Nanobody variants against the ATPase of a Mn/Zn ABC-type transporter

The target is the ATPase component of a Mn/Zn ABC-type transporter from Cyanobacteriota.

Target sequence, possibly a single domain: MPQNLSLTQAIVQVRNLSVMFGEYLAVENVSFELLTGTHTAIIGRNGAGKSTLIKTILGLIETQSGEIKLFDSTGKQLETLRQDIGYIPQKFLFDRTFPLTVMEFVALGLNSKELWYSRKRKKETIYQALEKVNLTKQARQQIGTLSGGELKRLLLAYCLVSPRRLLVLDEALAGVDATGEIEFAALLNNLKQEHNWTILEVSHDLDLVSKHCDSVICLNRRLLYQGAPSTILTPENLLHIYGSLVSPTCHHHEPSRLPESF

Starting nanobody, numbered sequentially along the chain: QVQLVESGGGMVQPGGSLRLSCAASGFTESPLAMSWVRRAPGKGPEWVSTISGNGGTTSYADSVKGRFTISRDNAKNTLYLQMNSLKPEDTALYYCARATSNSPGSIKEHWGQGTQVTVSS

All structures and changes in binding described here are computed predictions, and none has been checked by experiment.

1. What does S101M/H110Q do in the binder's CDR3 loop? Result: Predicted affinity falls. In the starting design, S101 only grazes target L58 and L60, and H110 grazes target L93. The mutant cannot be placed reliably on the target, and such light contacts do not explain the loss.

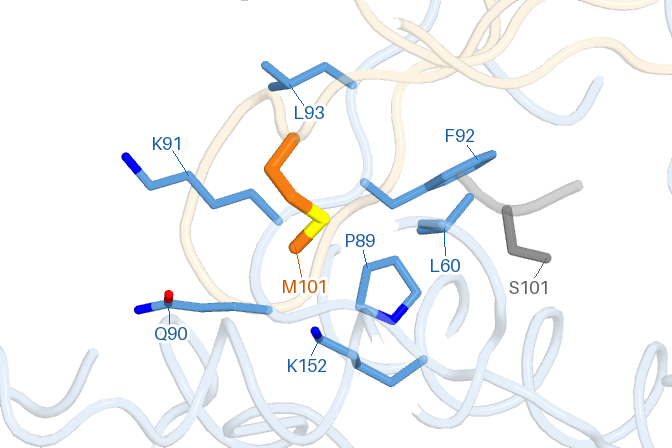
S101M is laid onto the earlier pose near target L60 and F92, with the old side chain gray, the new one orange and target residues blue. The close-ups each come from a single predicted structure, whose polar contacts are dashed; the discussion ignores those that don't recur across predictions.

2. How does G56N/E109F fare? Result: It is inferior by the score, so the starting design stays. G56 in CDR2 has no lasting contact, while E109 in CDR3 rests against target F92. An aromatic ring might seem a natural partner for F92, but the mutant's binding mode is uncertain, and either replacement could be responsible.

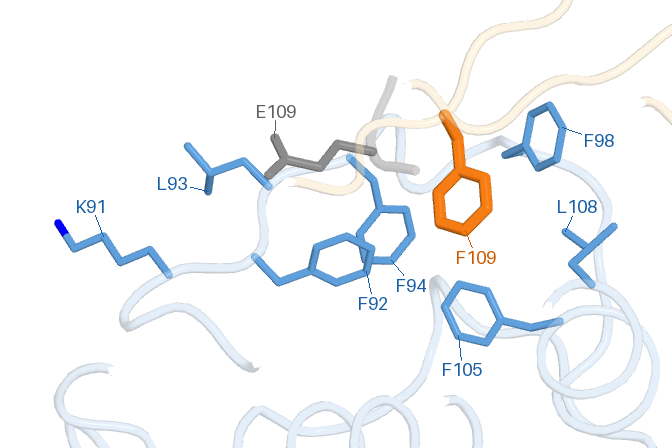
E109F is shown with target K91, F92 and L93.

3. What follows from T100V/S101G in CDR3? Result: Predicted affinity rises, making this the best design so far. T100 lay against target Y87, and V100 also reaches target L60. Valine swaps threonine's hydroxyl for a methyl, which plausibly suits these largely nonpolar neighbors, though neither replacement is tested alone. G101 only brushes L60, and binder I107 loses contact with target L155.

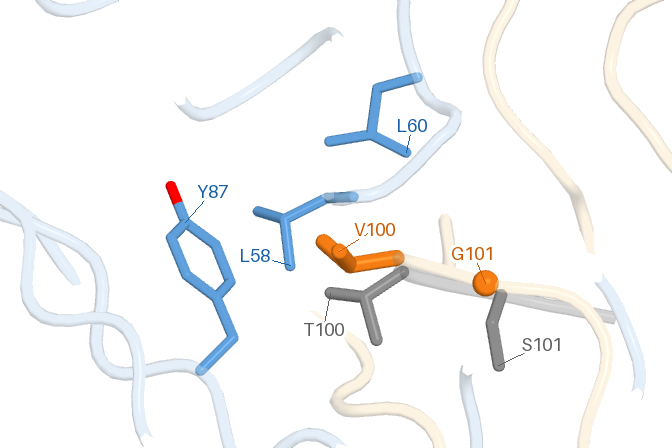
T100V/S101G is shown with target L58, L60 and Y87, the old binder laid onto the new pose.

4. What if E29T/I107S is added? Result: The pair is predicted to impair binding severely. E29 in CDR1 has no steady partner, but I107 in CDR3 sits against target F92 and Y158. No dependable complex emerges for the mutant. The likelier cause is serine, a small, polar substitute for a hydrophobic side chain beside aromatic rings.

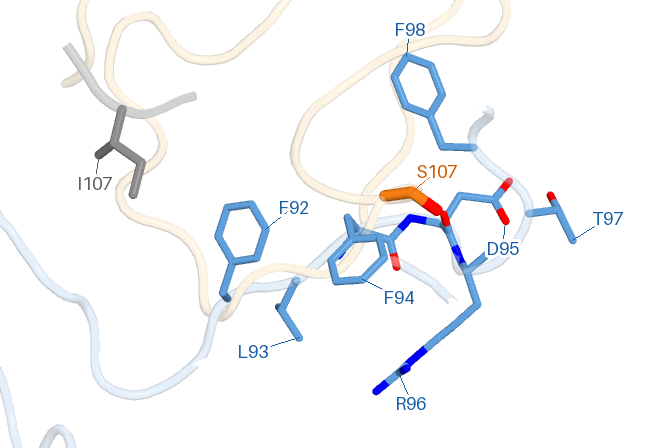
I107S is laid onto the earlier pose near target F92, L93 and F94.

5. How does G105L alone compare? Result: Predicted affinity decreases sharply. The backbone of G105, in CDR3, hydrogen-bonds to target N111 and Y158. Glycine takes little room and permits unusual backbone angles, so leucine may crowd or reshape the loop, although the mutant's placement is too uncertain to tell.

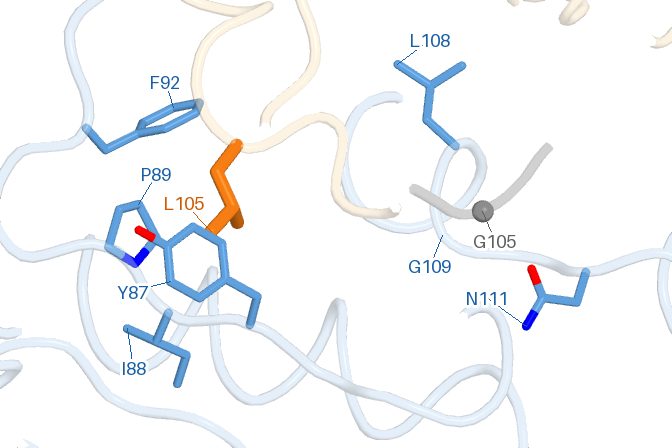
G105L is laid onto the earlier pose near target Y87, P89 and N111.

6. What about P31R/G101S, which changes CDR1 and restores a CDR3 serine? Result: The mutant is far superior by the score, and both replacements carry forward. S101 now presses against target L60, as does binder N102. Binder I107 regains target L155, and binder E109 hydrogen-bonds to the backbone of target L93. Meanwhile, binder S103 loses target Q83, and G105 loses its bond to target N111. R31, like the proline before it, makes no stable contact. CDR3 seems to seat better, but the credit cannot be divided.

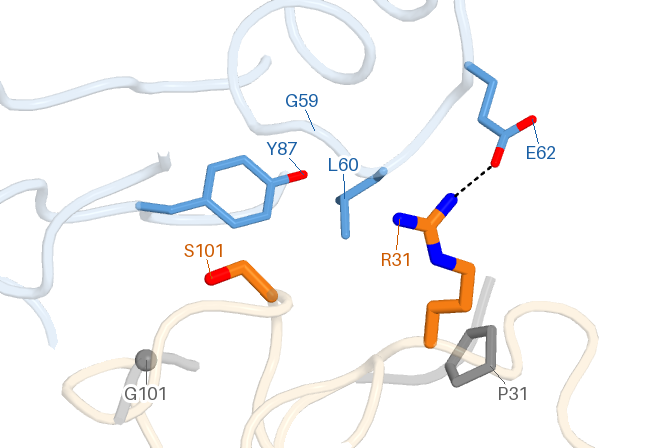
P31R/G101S is shown with target L60, E62 and Y87, the old binder laid onto the new pose.

7. Where does V100Q/I107V lead? Result: Predicted affinity falls steeply. In the best design so far, V100 meets target Y87, P89 and F92, while I107 meets target F92, F105, L155 and Y158. The mutant has no trustworthy fit. Glutamine brings a polar amide to this hydrophobic patch and valine fills less of it than isoleucine, so both may contribute.

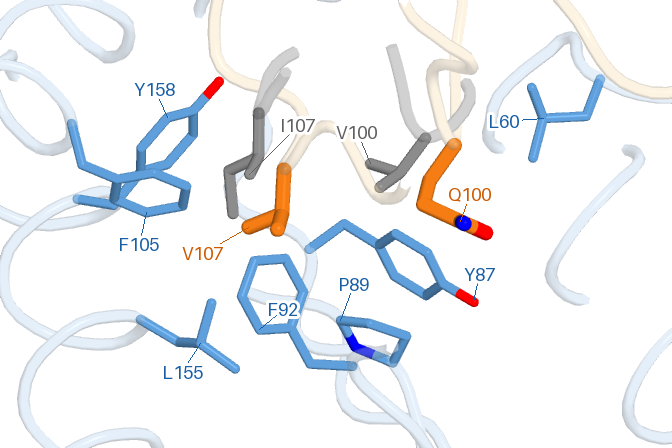
V100Q/I107V is shown among target Y87, F92, L155 and Y158.

8. What does S106T change? Result: It is predicted to impair binding greatly. S106 bonds to target Y158 through the CDR3 backbone, and the mutant's contacts are unresolved. Threonine keeps the hydroxyl but branches close to the main chain, which may disturb the geometry that bond needs.

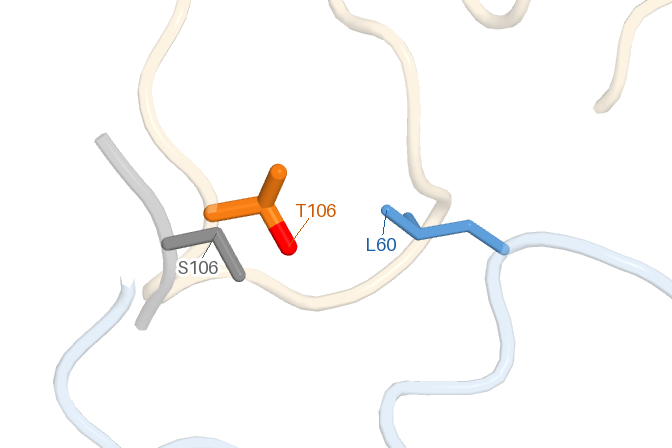
S106T is shown with target L60.

9. How does E109Y perform? Result: It is far inferior by the score. E109 lies against target F92 and L93 and hydrogen-bonds to the L93 backbone. Tyrosine's bulky, rigid ring probably cannot reproduce that arrangement, and the mutant finds no convincing position on the target.

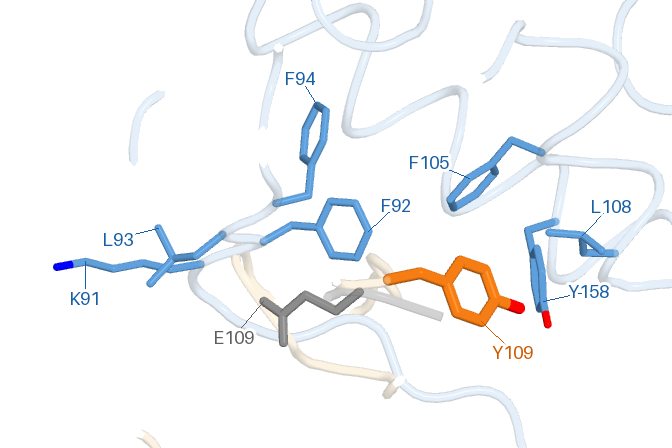
E109Y is laid onto the earlier pose near target F92 and L93.

10. What happens with G105H/S106I? Result: Predicted affinity decreases by a wide margin. Both original residues make backbone hydrogen bonds to target Y158. The new contacts cannot be assigned, but the outcome agrees with mutants 5 and 8, suggesting that this stretch needs small side chains.

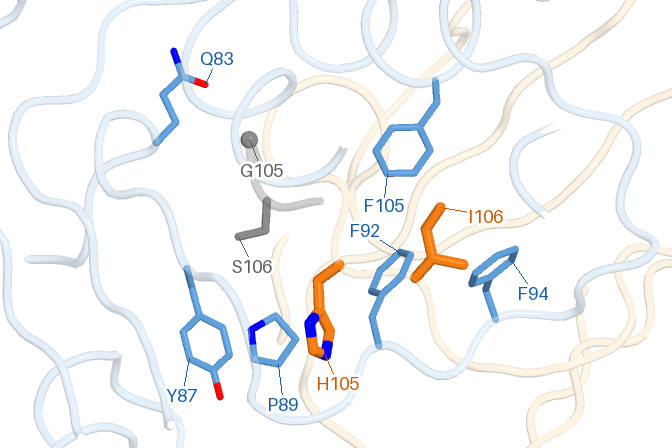
G105H/S106I is laid onto the earlier pose near target Y87, P89 and F92.

11. What is the effect of V100Y/K108S? Result: Predicted affinity falls a long way. V100 fits against target Y87, P89 and F92, whereas K108, also in CDR3, merely skims target F92, F105 and Y158. Tyrosine may be too large for valine's place, but the mutant's structure is uncertain and K108S may share the blame.

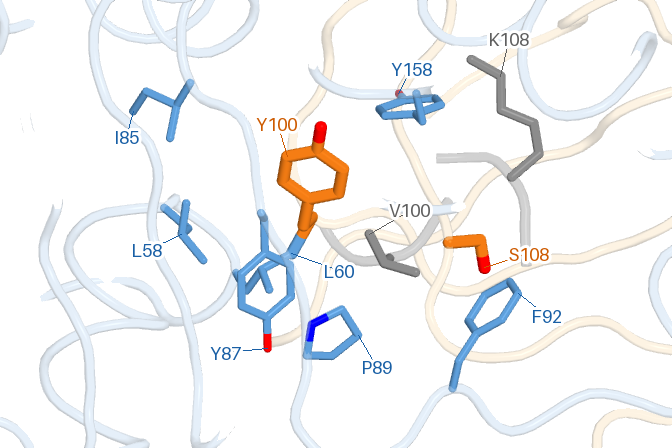
V100Y/K108S is shown with target Y87, P89, F92 and Y158.

12. How does R31Y play out in CDR1? Result: The mutant is far inferior by the score. R31 had no persistent contact, and Y31 just brushes target L60. Binder S101 and N102 both lose their packing against L60, and framework W111 loses target L100, although binder N54 gains target E62. Position 31 therefore seems to act indirectly, perhaps by influencing how CDR3 sits.

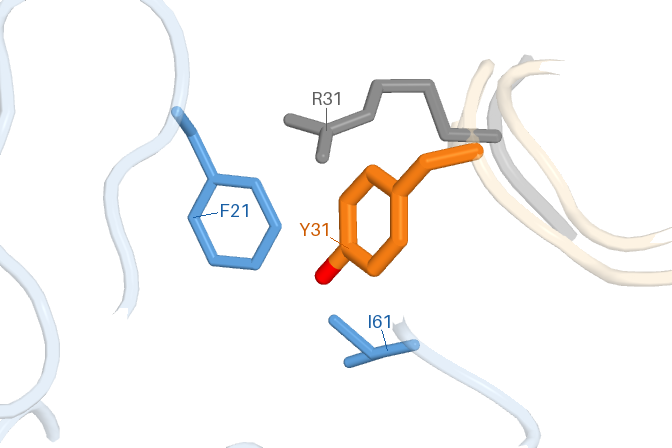
R31Y is shown with target F21 and I61, the old binder laid onto the new pose.

13. What does S103I/E109V do in CDR3? Result: It is predicted to impair binding strongly. S103 and E109 hydrogen-bond to the target backbone at R82 and L93, respectively. Hydrocarbon side chains can make neither bond, a plausible explanation even though the mutant yields no reliable complex.

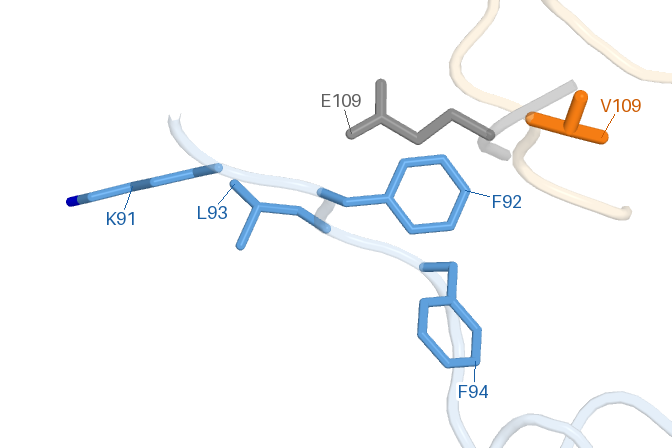
E109V is laid onto the earlier pose near target F92 and L93.

14. And K108L on its own? Result: Predicted affinity increases, and this becomes the best design so far. Like lysine, the leucine lightly touches target F92, F105 and Y158, and it also grazes the target's own L108. Binder S103 gains packing against target R82, while S101 loses it against target L60. An uncharged side chain probably suits this hydrophobic neighborhood better, even without close contact.

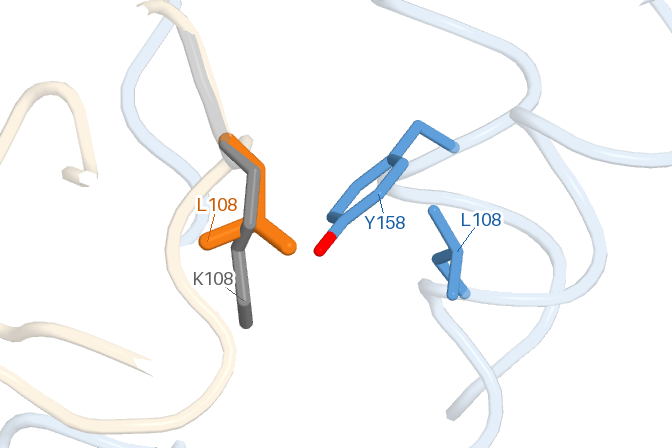
Binder K108L is shown with target L108 and Y158.

15. How does E109F behave without G56N? Result: Predicted affinity falls heavily, and the replacement is dropped. F109 still meets target F92 but loses both the packing and the hydrogen bond at target L93. The binder shifts: its V100 leaves target P89 and F92, and its W47 leaves target L115. New contacts from binder P45 to target L100 and binder S101 to target R82 apparently do not compensate. Glutamate's hydrogen bond may help hold the loop in register.

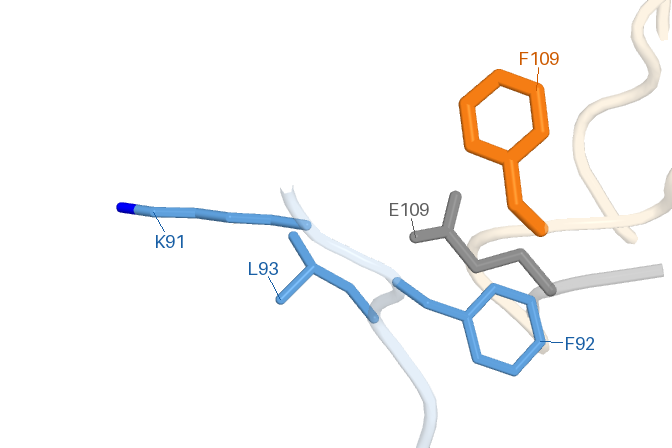
E109F is shown beside target K91, F92 and L93.

The best design overall, far superior to the start by the score, carries P31R/T100V/K108L: QVQLVESGGGMVQPGGSLRLSCAASGFTESRLAMSWVRRAPGKGPEWVSTISGNGGTTSYADSVKGRFTISRDNAKNTLYLQMNSLKPEDTALYYCARAVSNSPGSILEHWGQGTQVTVSS

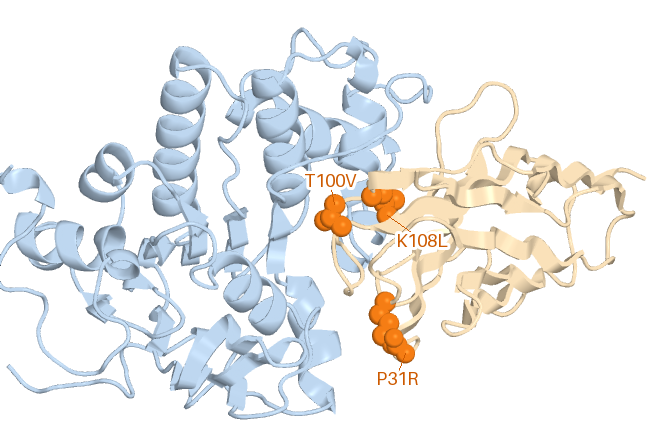
The final complex has the target in pale blue and the binder in pale orange, with side chains that differ from the start as orange spheres.

The predictions favor a CDR3 that covers the target's hydrophobic patch with well-sized aliphatic side chains: V100 against target Y87, P89 and F92, I107 against target F92, F105, L155 and Y158, and leucine at binder position 108 on the fringe. Around these, they favor hydrogen bonds to the target backbone from N102, S103, E109 and H110. Binder G105 and S106 are best kept small, their backbones bonding to target R164 and Y158 in the final model.

Outside CDR3, arginine is preferred over tyrosine at binder position 31. The framework, never varied here, packs Y95 and W111 against target F98 and forms a salt bridge from R39 to target E104. The changes to avoid are added bulk at binder positions 105 and 106, aromatic or nonpolar replacements for E109 and, judging from paired replacements only, polar or poorly sized side chains at 100 and 107.